# Mutating a minibinder against a TNase-like domain-containing protein

The target was a TNase-like domain-containing protein from Alphaproteobacteria.

Target sequence: MPRLDCALPIARTCLTRFLAAGLLAAGLALPVGAAERLDGPYPADVLEVVDGDTLLVRARIWLGTDVTVAVRLRGIDAPEARGRCPAERDLARKATRRLGDLVADGSVHLTAITGDKYGGRVVATVTGSDGRVIADDLLGEGLARPYAGRARAGWCGG

Starting binder: QDHPLASAEQLRILARFFGNRFIVTTKNGTMLVRKTADGKTLEVEADYIDEDGNRVIEPFEVPLQ

Modelled complex:
């Protein structure tokens, strides 16, 4: 009966909806790409695994101040849960589960934080408590592909 | 000028690094921060306990210069 736990003043669902709905700021003509970069490292608590390349985290930026924000794992693209074919959808579930396993202790560090072009999240390098860059594990297991902002092959074969 | 939870300058600095939608949490409350589509303003909804112990939920704006 976990729905009663969600009825407490746990703001995870509200924070997720606030951040997940955050593509309101379209079309700004300012310099493309990231805002200025925060080098880090910044310790962060994982609040939610959104999908195979996105986490919702609460990061300690300086004493007394935390920032909750969606973080996309730098350099990779994961399959979409609403992908066009069963193979993509299945791989998306596997990627999301594996990311959850990699961050299961709830703690990560963020480095090289920059803004996303859509503005609803940031892009960062995410390191697990074992010191490994999490994107590298997903790449090595075939659960994500390299991504540098260019067109990419689909997940549905071909 | 400055809100009890954060100064305008602190919010401008956070917006430079965290983009146009994020949440700031302090021991006294939270601020939902959104940059307007024209890029000129931060819209903030603060939910906090004031110095008298009253819960306050209020909007405010921070101009971006």
């Amino acid at each position: 009966m976990p729905r009663l736990d969600c009825a407490l003043p746990i703001a995870r669902t509200c924070l997720t909806r606030f951040l997940a709905a955050g593509l309101l700021a379209a079309g700004l003509a300012l310099p493309v790409g990231a805002a200025e970069r925060l080098d880090g490292p910044y310790p962060a608590d994982v609040l939610e695994v959104v999908d195979g390349d996105t986490l919702l985290v609460r990061a300690r930026i300086w004493l007394g101040t935390d920032v909750t924000v969606a973080v996309r794992l730098r350099g990779i693209d994961a399959p979409e849960a609403r992908g066009r074919c069963p193979a993509e959808r299945d791989l998306a579930r596997k990627a999301t589960r594996r990311l959850g396993d990699l961050v299961a202790d709830g703690s990560v560090h963020l480095t090289a934080i920059t803004g996303d072009k859509y503005g609803g999240r940031v892009v960062a390098t995410v390191t697990g408590s074992d010191g490994r860059v999490i994107a590298d594990d997903l790449l090595g297991e075939g659960l994500a592909r390299p991504y540098a902002g260019r067109a990419r092959a689909g997940w549905c074969g071909g | 000028q400055d809100h009890p939870l954060a100064s305008a300058e602190q919010l401008r600095i956070l917006a430079r690094f965290f983009g146009n939608r994020f949440i700031v949490t302090t021991k006294n409350g939270t601020m939902l921060v959104r940059k307007t589509a024209d890029g000129k303003t931060l819209e903030v909804e603060a939910d906090y306990i004031d110095e008298d112990g009253n819960r306050v939920i209020e909007p405010f704006e921070v101009p971006l210069q």

All structures and binding changes described here were predicted by computation, and none was observed experimentally.

## Candidate 1: K27->Q + A37->L

K27->Q + A37->L was predicted to be harmless but no better, leaving the starting design as the incumbent, the best so far. In a binder loop, glutamine grazed target G64 just as lysine had, so the charge seemed to matter little. Binder position 37, also in a loop, had no lasting contact either way.

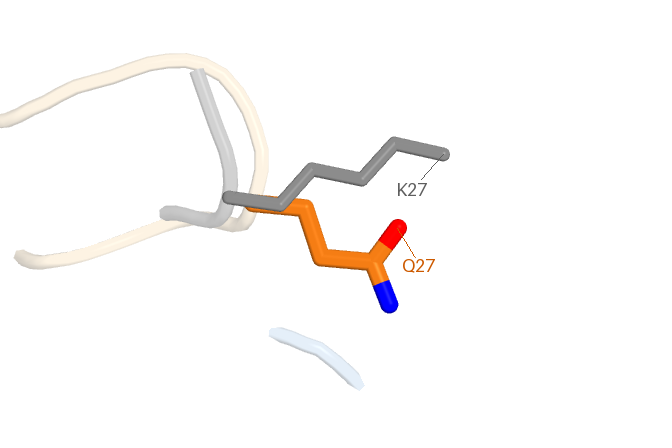
K27->Q is shown with the old side chain gray and the new one orange; target residues, otherwise blue, are too distant to be drawn. These views use one predicted model apiece and draw its polar contacts as dashes; a bond that most other predictions lack is treated as absent in the text.

## Candidate 2: F22->Y + D38->E

F22->Y + D38->E brought a predicted loss. On the binder's first strand, F22 had rested against target V67 and V69, whereas tyrosine kept only V67. The binder shifted, losing its R16 salt bridge to target E36 and its T25 packing against target R58. Binder position 38 stayed off the interface, making the ring change the likelier, though unproven, cause.

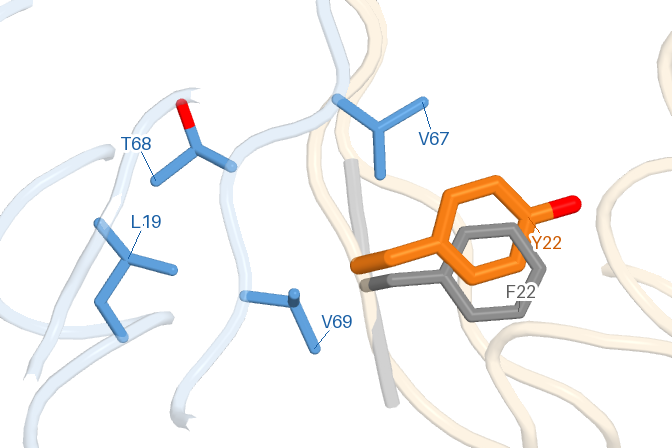
F22->Y is shown beside target L19, V67, T68 and V69.

## Candidate 3: F18->Y + K27->H

F18->Y + K27->H was predicted to be very harmful. The binder's loop residue F18 had occupied a hydrophobic pocket formed by target L38, I61, V67, V69, I113 and V122, while K27 only skimmed target G64. The mutant could not be placed reliably, so its contacts were unknown. Plausibly, the pocket offered tyrosine's hydroxyl no hydrogen bond to repay its removal from water.

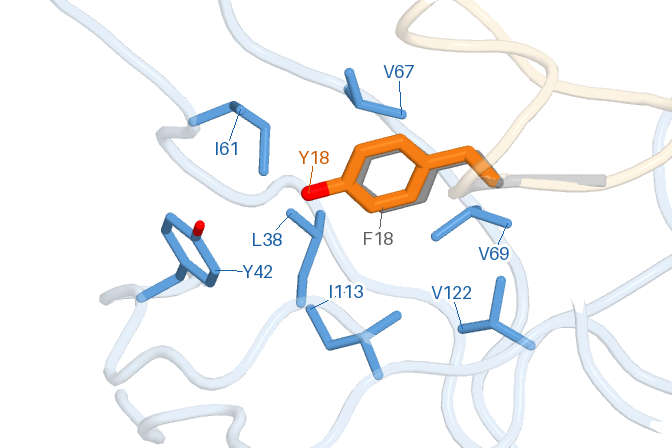
F18->Y is overlaid on the earlier pose, among target L38, Y42, I61, V67, V69, I113 and V122.

## Candidate 4: F22->L + A37->E

A predicted loss followed F22->L + A37->E. Leucine retained target V67 but not V69, suggesting that it could not span both valines as the ring had. Binder position 37 remained unengaged. In the altered pose, binder Q10 reached target W62 and binder L14 reached target I61, but these contacts evidently did not compensate.

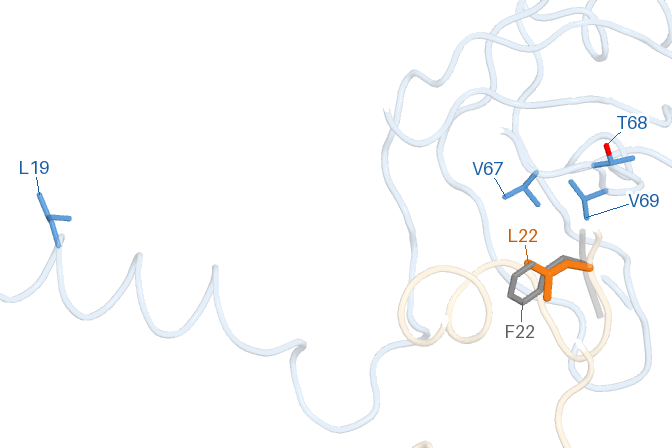
F22->L appears with target L19, V67, T68 and V69.

## Candidate 5: F18->Y + I23->V

F18->Y + I23->V produced a large predicted loss. Binder I23, on the first strand, had lain against target T68 and shared a backbone hydrogen bond with it. No trustworthy pose emerged for the mutant. Since valine can make the same backbone bond, suspicion fell on the mutation shared with candidate 3, which added a hydroxyl to the pocket-filling ring.

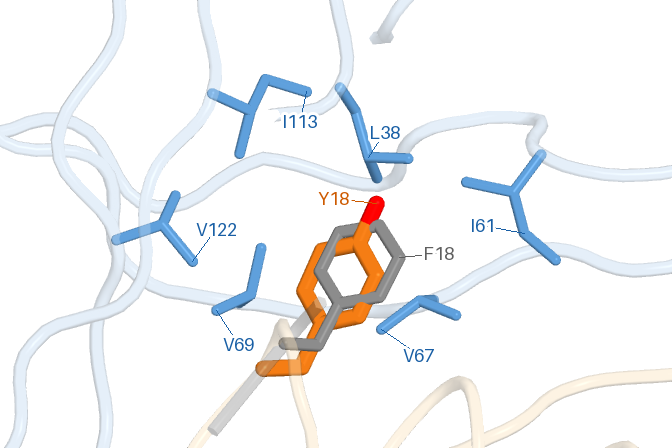
F18->Y is shown amid target L38, I61, V67, V69, I113 and V122.

## Candidate 6: R21->K + A37->V

R21->K + A37->V left predicted binding about the same. On the binder's first strand, lysine preserved both arginine's positive charge and its glancing contact with target V69 and G120. Valine at binder position 37 found no partner, and the incumbent stood.

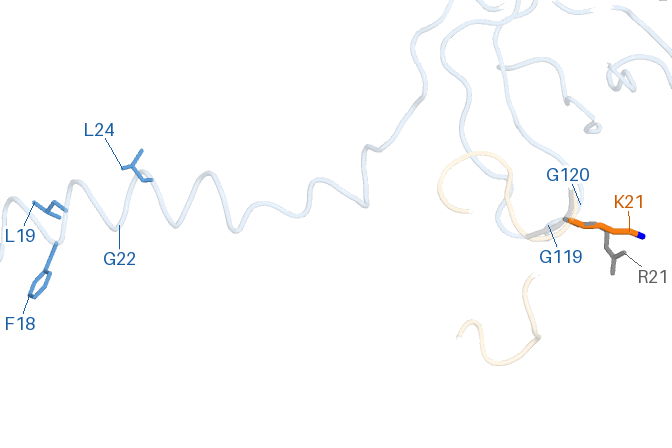
R21->K appears near target F18, L19, G119 and G120.

## Candidate 7: F17->W + V24->Y

F17->W + V24->Y was predicted to be harmful. F17, in the binder's first helix, had covered target E36, R37 and L38; tryptophan held only L38. The strand residue Y24 met target T65 more fully than valine had, but binder L14 parted from target W62 and binder T25 from target R58. Either bulky ring might have displaced the binder.

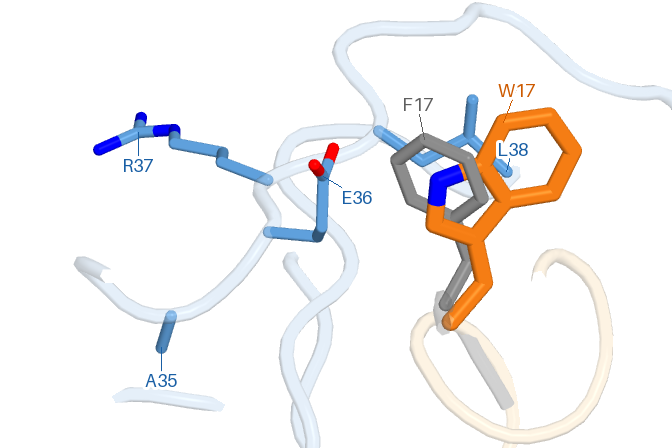
F17->W is shown beside target A35, E36, R37 and L38.

## Candidate 8: F17->V + R21->S

F17->V + R21->S gave a predicted loss. Valine kept target E36 and L38 but lost R37, and serine retained only a faint touch on target G120. Neither mutation was tested alone, yet together with candidate 7 the result suggested that phenylalanine fitted binder position 17 better than a larger or smaller residue.

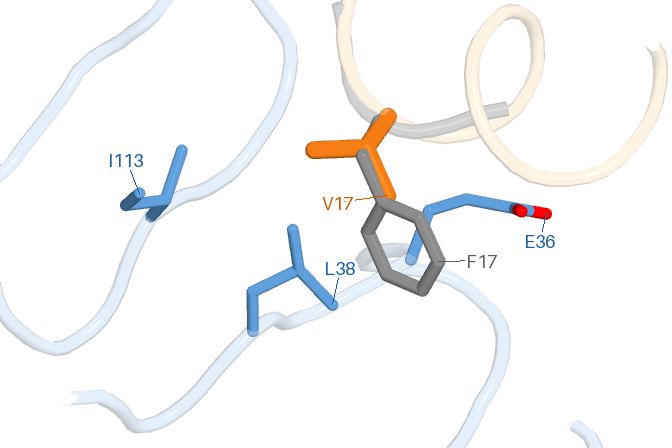
F17->V appears with target E36, L38 and I113, the old binder overlaid on the new pose.

## Candidate 9: L32->M + A37->R

The prediction for L32->M + A37->R was neutral. Neither binder position 32, on the second strand, nor loop position 37 engaged the target consistently before or after. Although the pose moved, these side chains apparently had little to gain or lose.

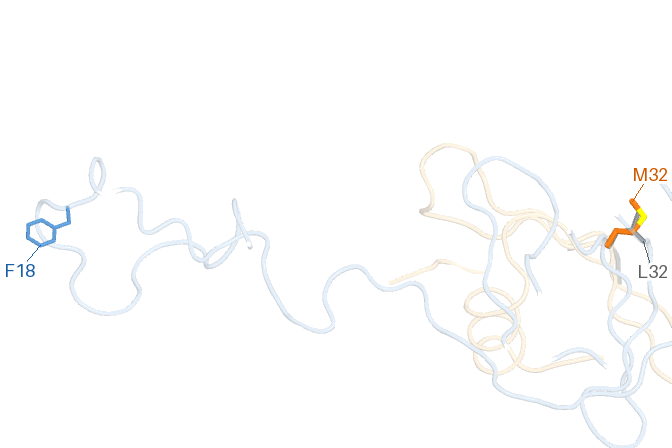
L32->M is shown near target F18.

## Candidate 10: I13->Y + V33->S

I13->Y + V33->S brought a predicted gain and became the incumbent. In the binder's first helix, I13 had made no lasting contact, but tyrosine reached target L38 and W62. The binder resettled, bringing its Q10 against W62 too, while S33 on its second strand brushed the target's F18, which valine had not. An aromatic ring covering hydrophobic surface was the likeliest explanation, although the mutations were not separated.

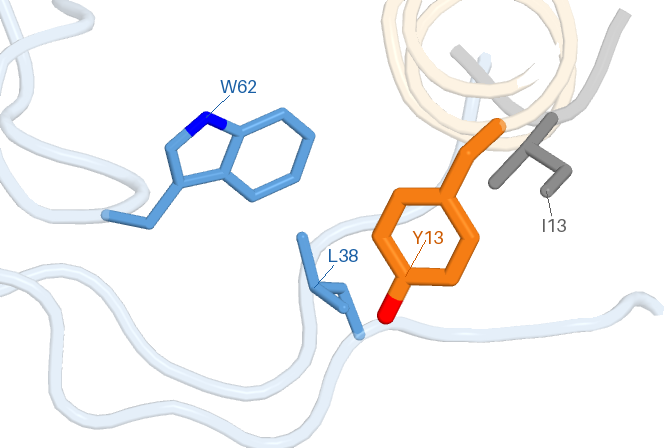
I13->Y appears beside target L38 and W62.

## Candidate 11: R21->A + L32->R

Against the new incumbent, R21->A + L32->R was predicted to be harmful. In that incumbent's pose, binder R21 leaned on target F18 and G120, and binder L32 on target L15 and F18. Alanine merely grazed target V69 and G120, and the new arginine found no stable contact. Both shortening one side chain and charging the other probably sacrificed nonpolar packing.

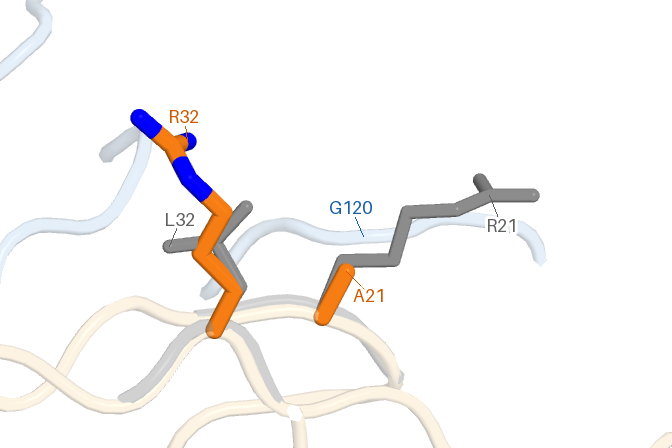
R21->A + L32->R is shown with target G120, the old binder overlaid on the new pose.

## Candidate 12: I23->S + L32->I

I23->S + L32->I led to a predicted loss. Serine preserved the backbone hydrogen bond to target T68 but gave up isoleucine's contacts with target L15, F18 and L19. Binder position 32 also lost target L15 and F18, despite remaining hydrophobic. Backbone pairing alone seemed unable to replace well-fitted side chains.

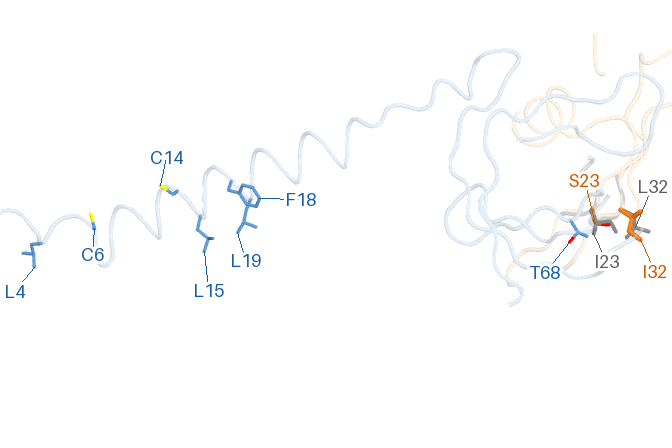
I23->S + L32->I appears with target residues including L15, F18, L19 and T68.

## Candidate 13: F22->N + S33->I

For F22->N + S33->I, the predicted loss was large. Asparagine touched target V67 but not V69, and isoleucine lost serine's slight contact with target F18. A small polar amide was presumably a poor cover for the valines, though the change at binder position 33 may have contributed.

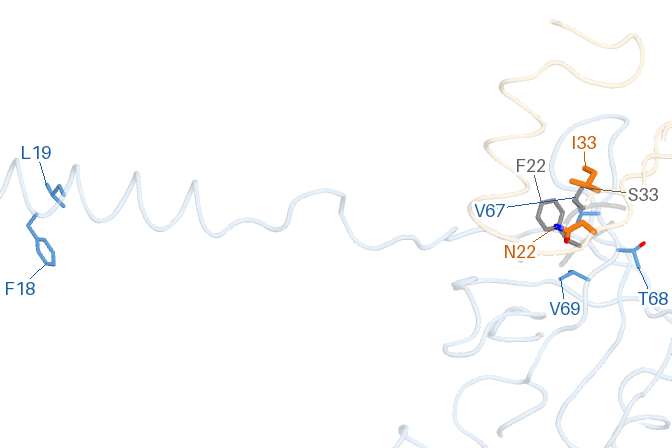
F22->N + S33->I is shown with target F18, L19, V67, T68 and V69.

## Candidate 14: E43->L + E45->T

E43->L + E45->T was predicted to be harmless, without displacing the incumbent. On the binder's third strand, position 43 stayed clear of the target, and threonine gave up the contact between E45 and target L4. That contact and both negative charges appeared dispensable.

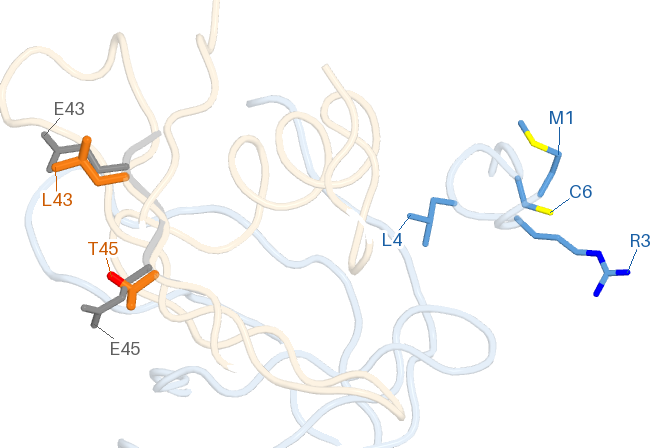
E43->L + E45->T appears near target M1, R3, L4 and C6.

## Candidate 15: Y13->H + E61->Q

Y13->H + E61->Q resulted in a predicted loss. Histidine stayed against target W62 but no longer reached L38, while position 61, on the binder's fourth strand, lay away from the interface throughout. The smaller, more polar ring probably failed to bridge the surface that tyrosine had covered.

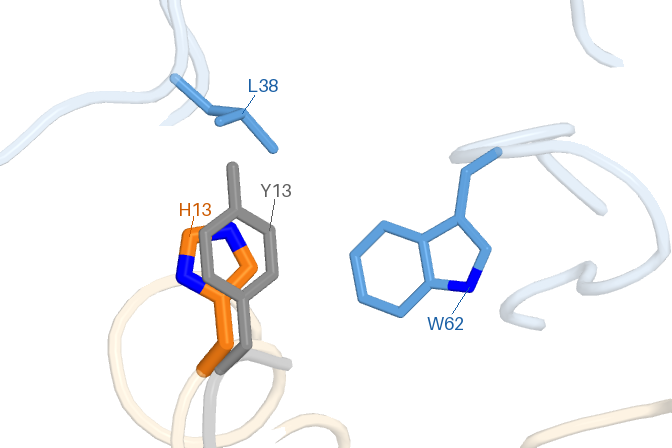
Y13->H is shown beside target L38 and W62.

## Candidate 16: R16->I + R34->V

R16->I + R34->V was predicted to be severely harmful. R16, in the binder's first helix, had formed a salt bridge with target E36, which uncharged isoleucine scarcely reached. On the second strand, valine lost R34's light touch on target F18. Binder K27 gained packing and a backbone hydrogen bond with target G64, but this did not offset the damage, most plausibly caused by the broken charge pair.

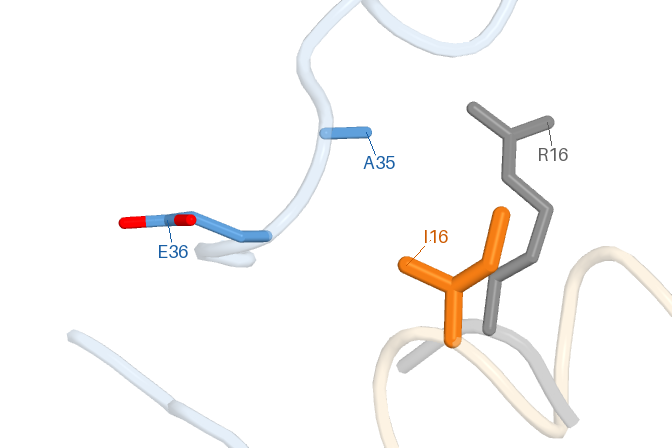
R16->I appears with target A35 and E36, the old binder overlaid on the new pose.

## Candidate 17: F22->Y + E45->R

F22->Y + E45->R was predicted to be helpful, and both mutations joined the incumbent. Tyrosine kept phenylalanine's contacts with target V67 and V69, whereas in candidate 2, on a different background, it had lost V69. Arginine gave up glutamate's contact with target L4. Retaining V69 may have made tyrosine acceptable here, but the contacts explained neither the gain nor which mutation supplied it.

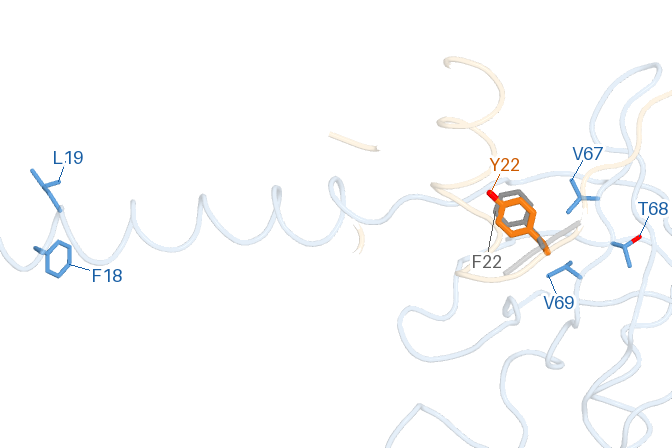
F22->Y is shown with target F18, L19, V67, T68 and V69.

## Candidate 18: Y13->W + F18->Y

Y13->W + F18->Y caused a large predicted loss. Tryptophan maintained the contacts with target L38 and W62. Binder Y18 stayed against target L38, I61, V67 and I113 but lost V69 and V122, and binder L14 slipped off target V67. As in candidates 3 and 5, a hydroxyl ill suited to the hydrophobic pocket was the probable cause.

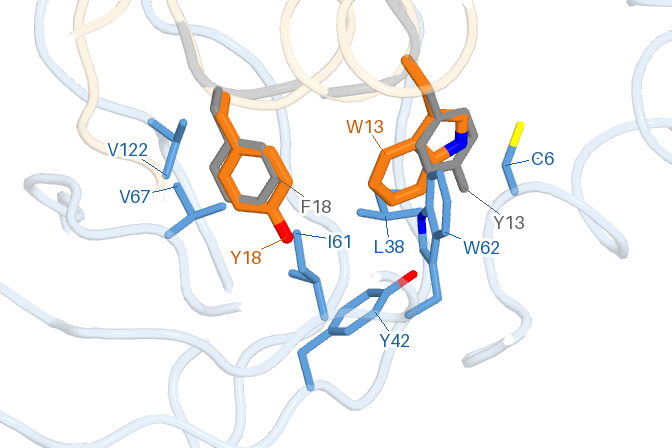
Y13->W + F18->Y appears with target residues including L38, I61, W62, V67 and V122, the old binder overlaid on the new pose.

## The final design and what the target favored

Candidate 17 was the best design overall. It carried I13->Y + F22->Y + V33->S + E45->R, with a confidently modelled interface and a large predicted gain over the start.

Final binder: QDHPLASAEQLRYLARFFGNRYIVTTKNGTMLSRKTADGKTLEVRADYIDEDGNRVIEPFEVPLQ

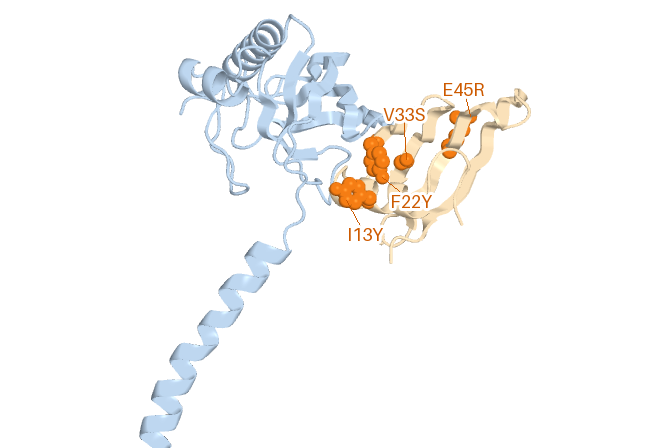
The final complex is shown with the target pale blue, the binder pale orange and the side chains that differ from the start as orange spheres.

The predictions favored a binder built around well-fitted aromatic rings. Its F18 filled the pocket of target L38, I61, V67, V69, I113 and V122. Its F17 lay along target E36, R37 and L38 and made a backbone hydrogen bond to G115. Tyrosine at binder position 13 bridged target L38 and W62, with binder Q10 and L14 also meeting W62. Position 22 called for a ring, phenylalanine or tyrosine, seated across both target V67 and V69.

Polar contacts bordered this core. Binder R16 paired with target E36, binder N20 hydrogen-bonded to the backbone of target G120, and the backbones of binder I23 and T25 paired with target T68 and D66. Once Y13 and S33 were present, the predictions also favored keeping binder R21, I23 and L32, whereas positions 27, 37, 43 and 45 tolerated substitutions.

Because mutations always came in pairs, individual preferences remained inferences. The clearest warning was against tyrosine at binder position 18, which accompanied a large predicted loss every time. The predictions also argued against removing the positive charge at 16, enlarging or shrinking the side chain at 17, placing histidine at 13, and giving up the ring at 22, especially for a small polar residue.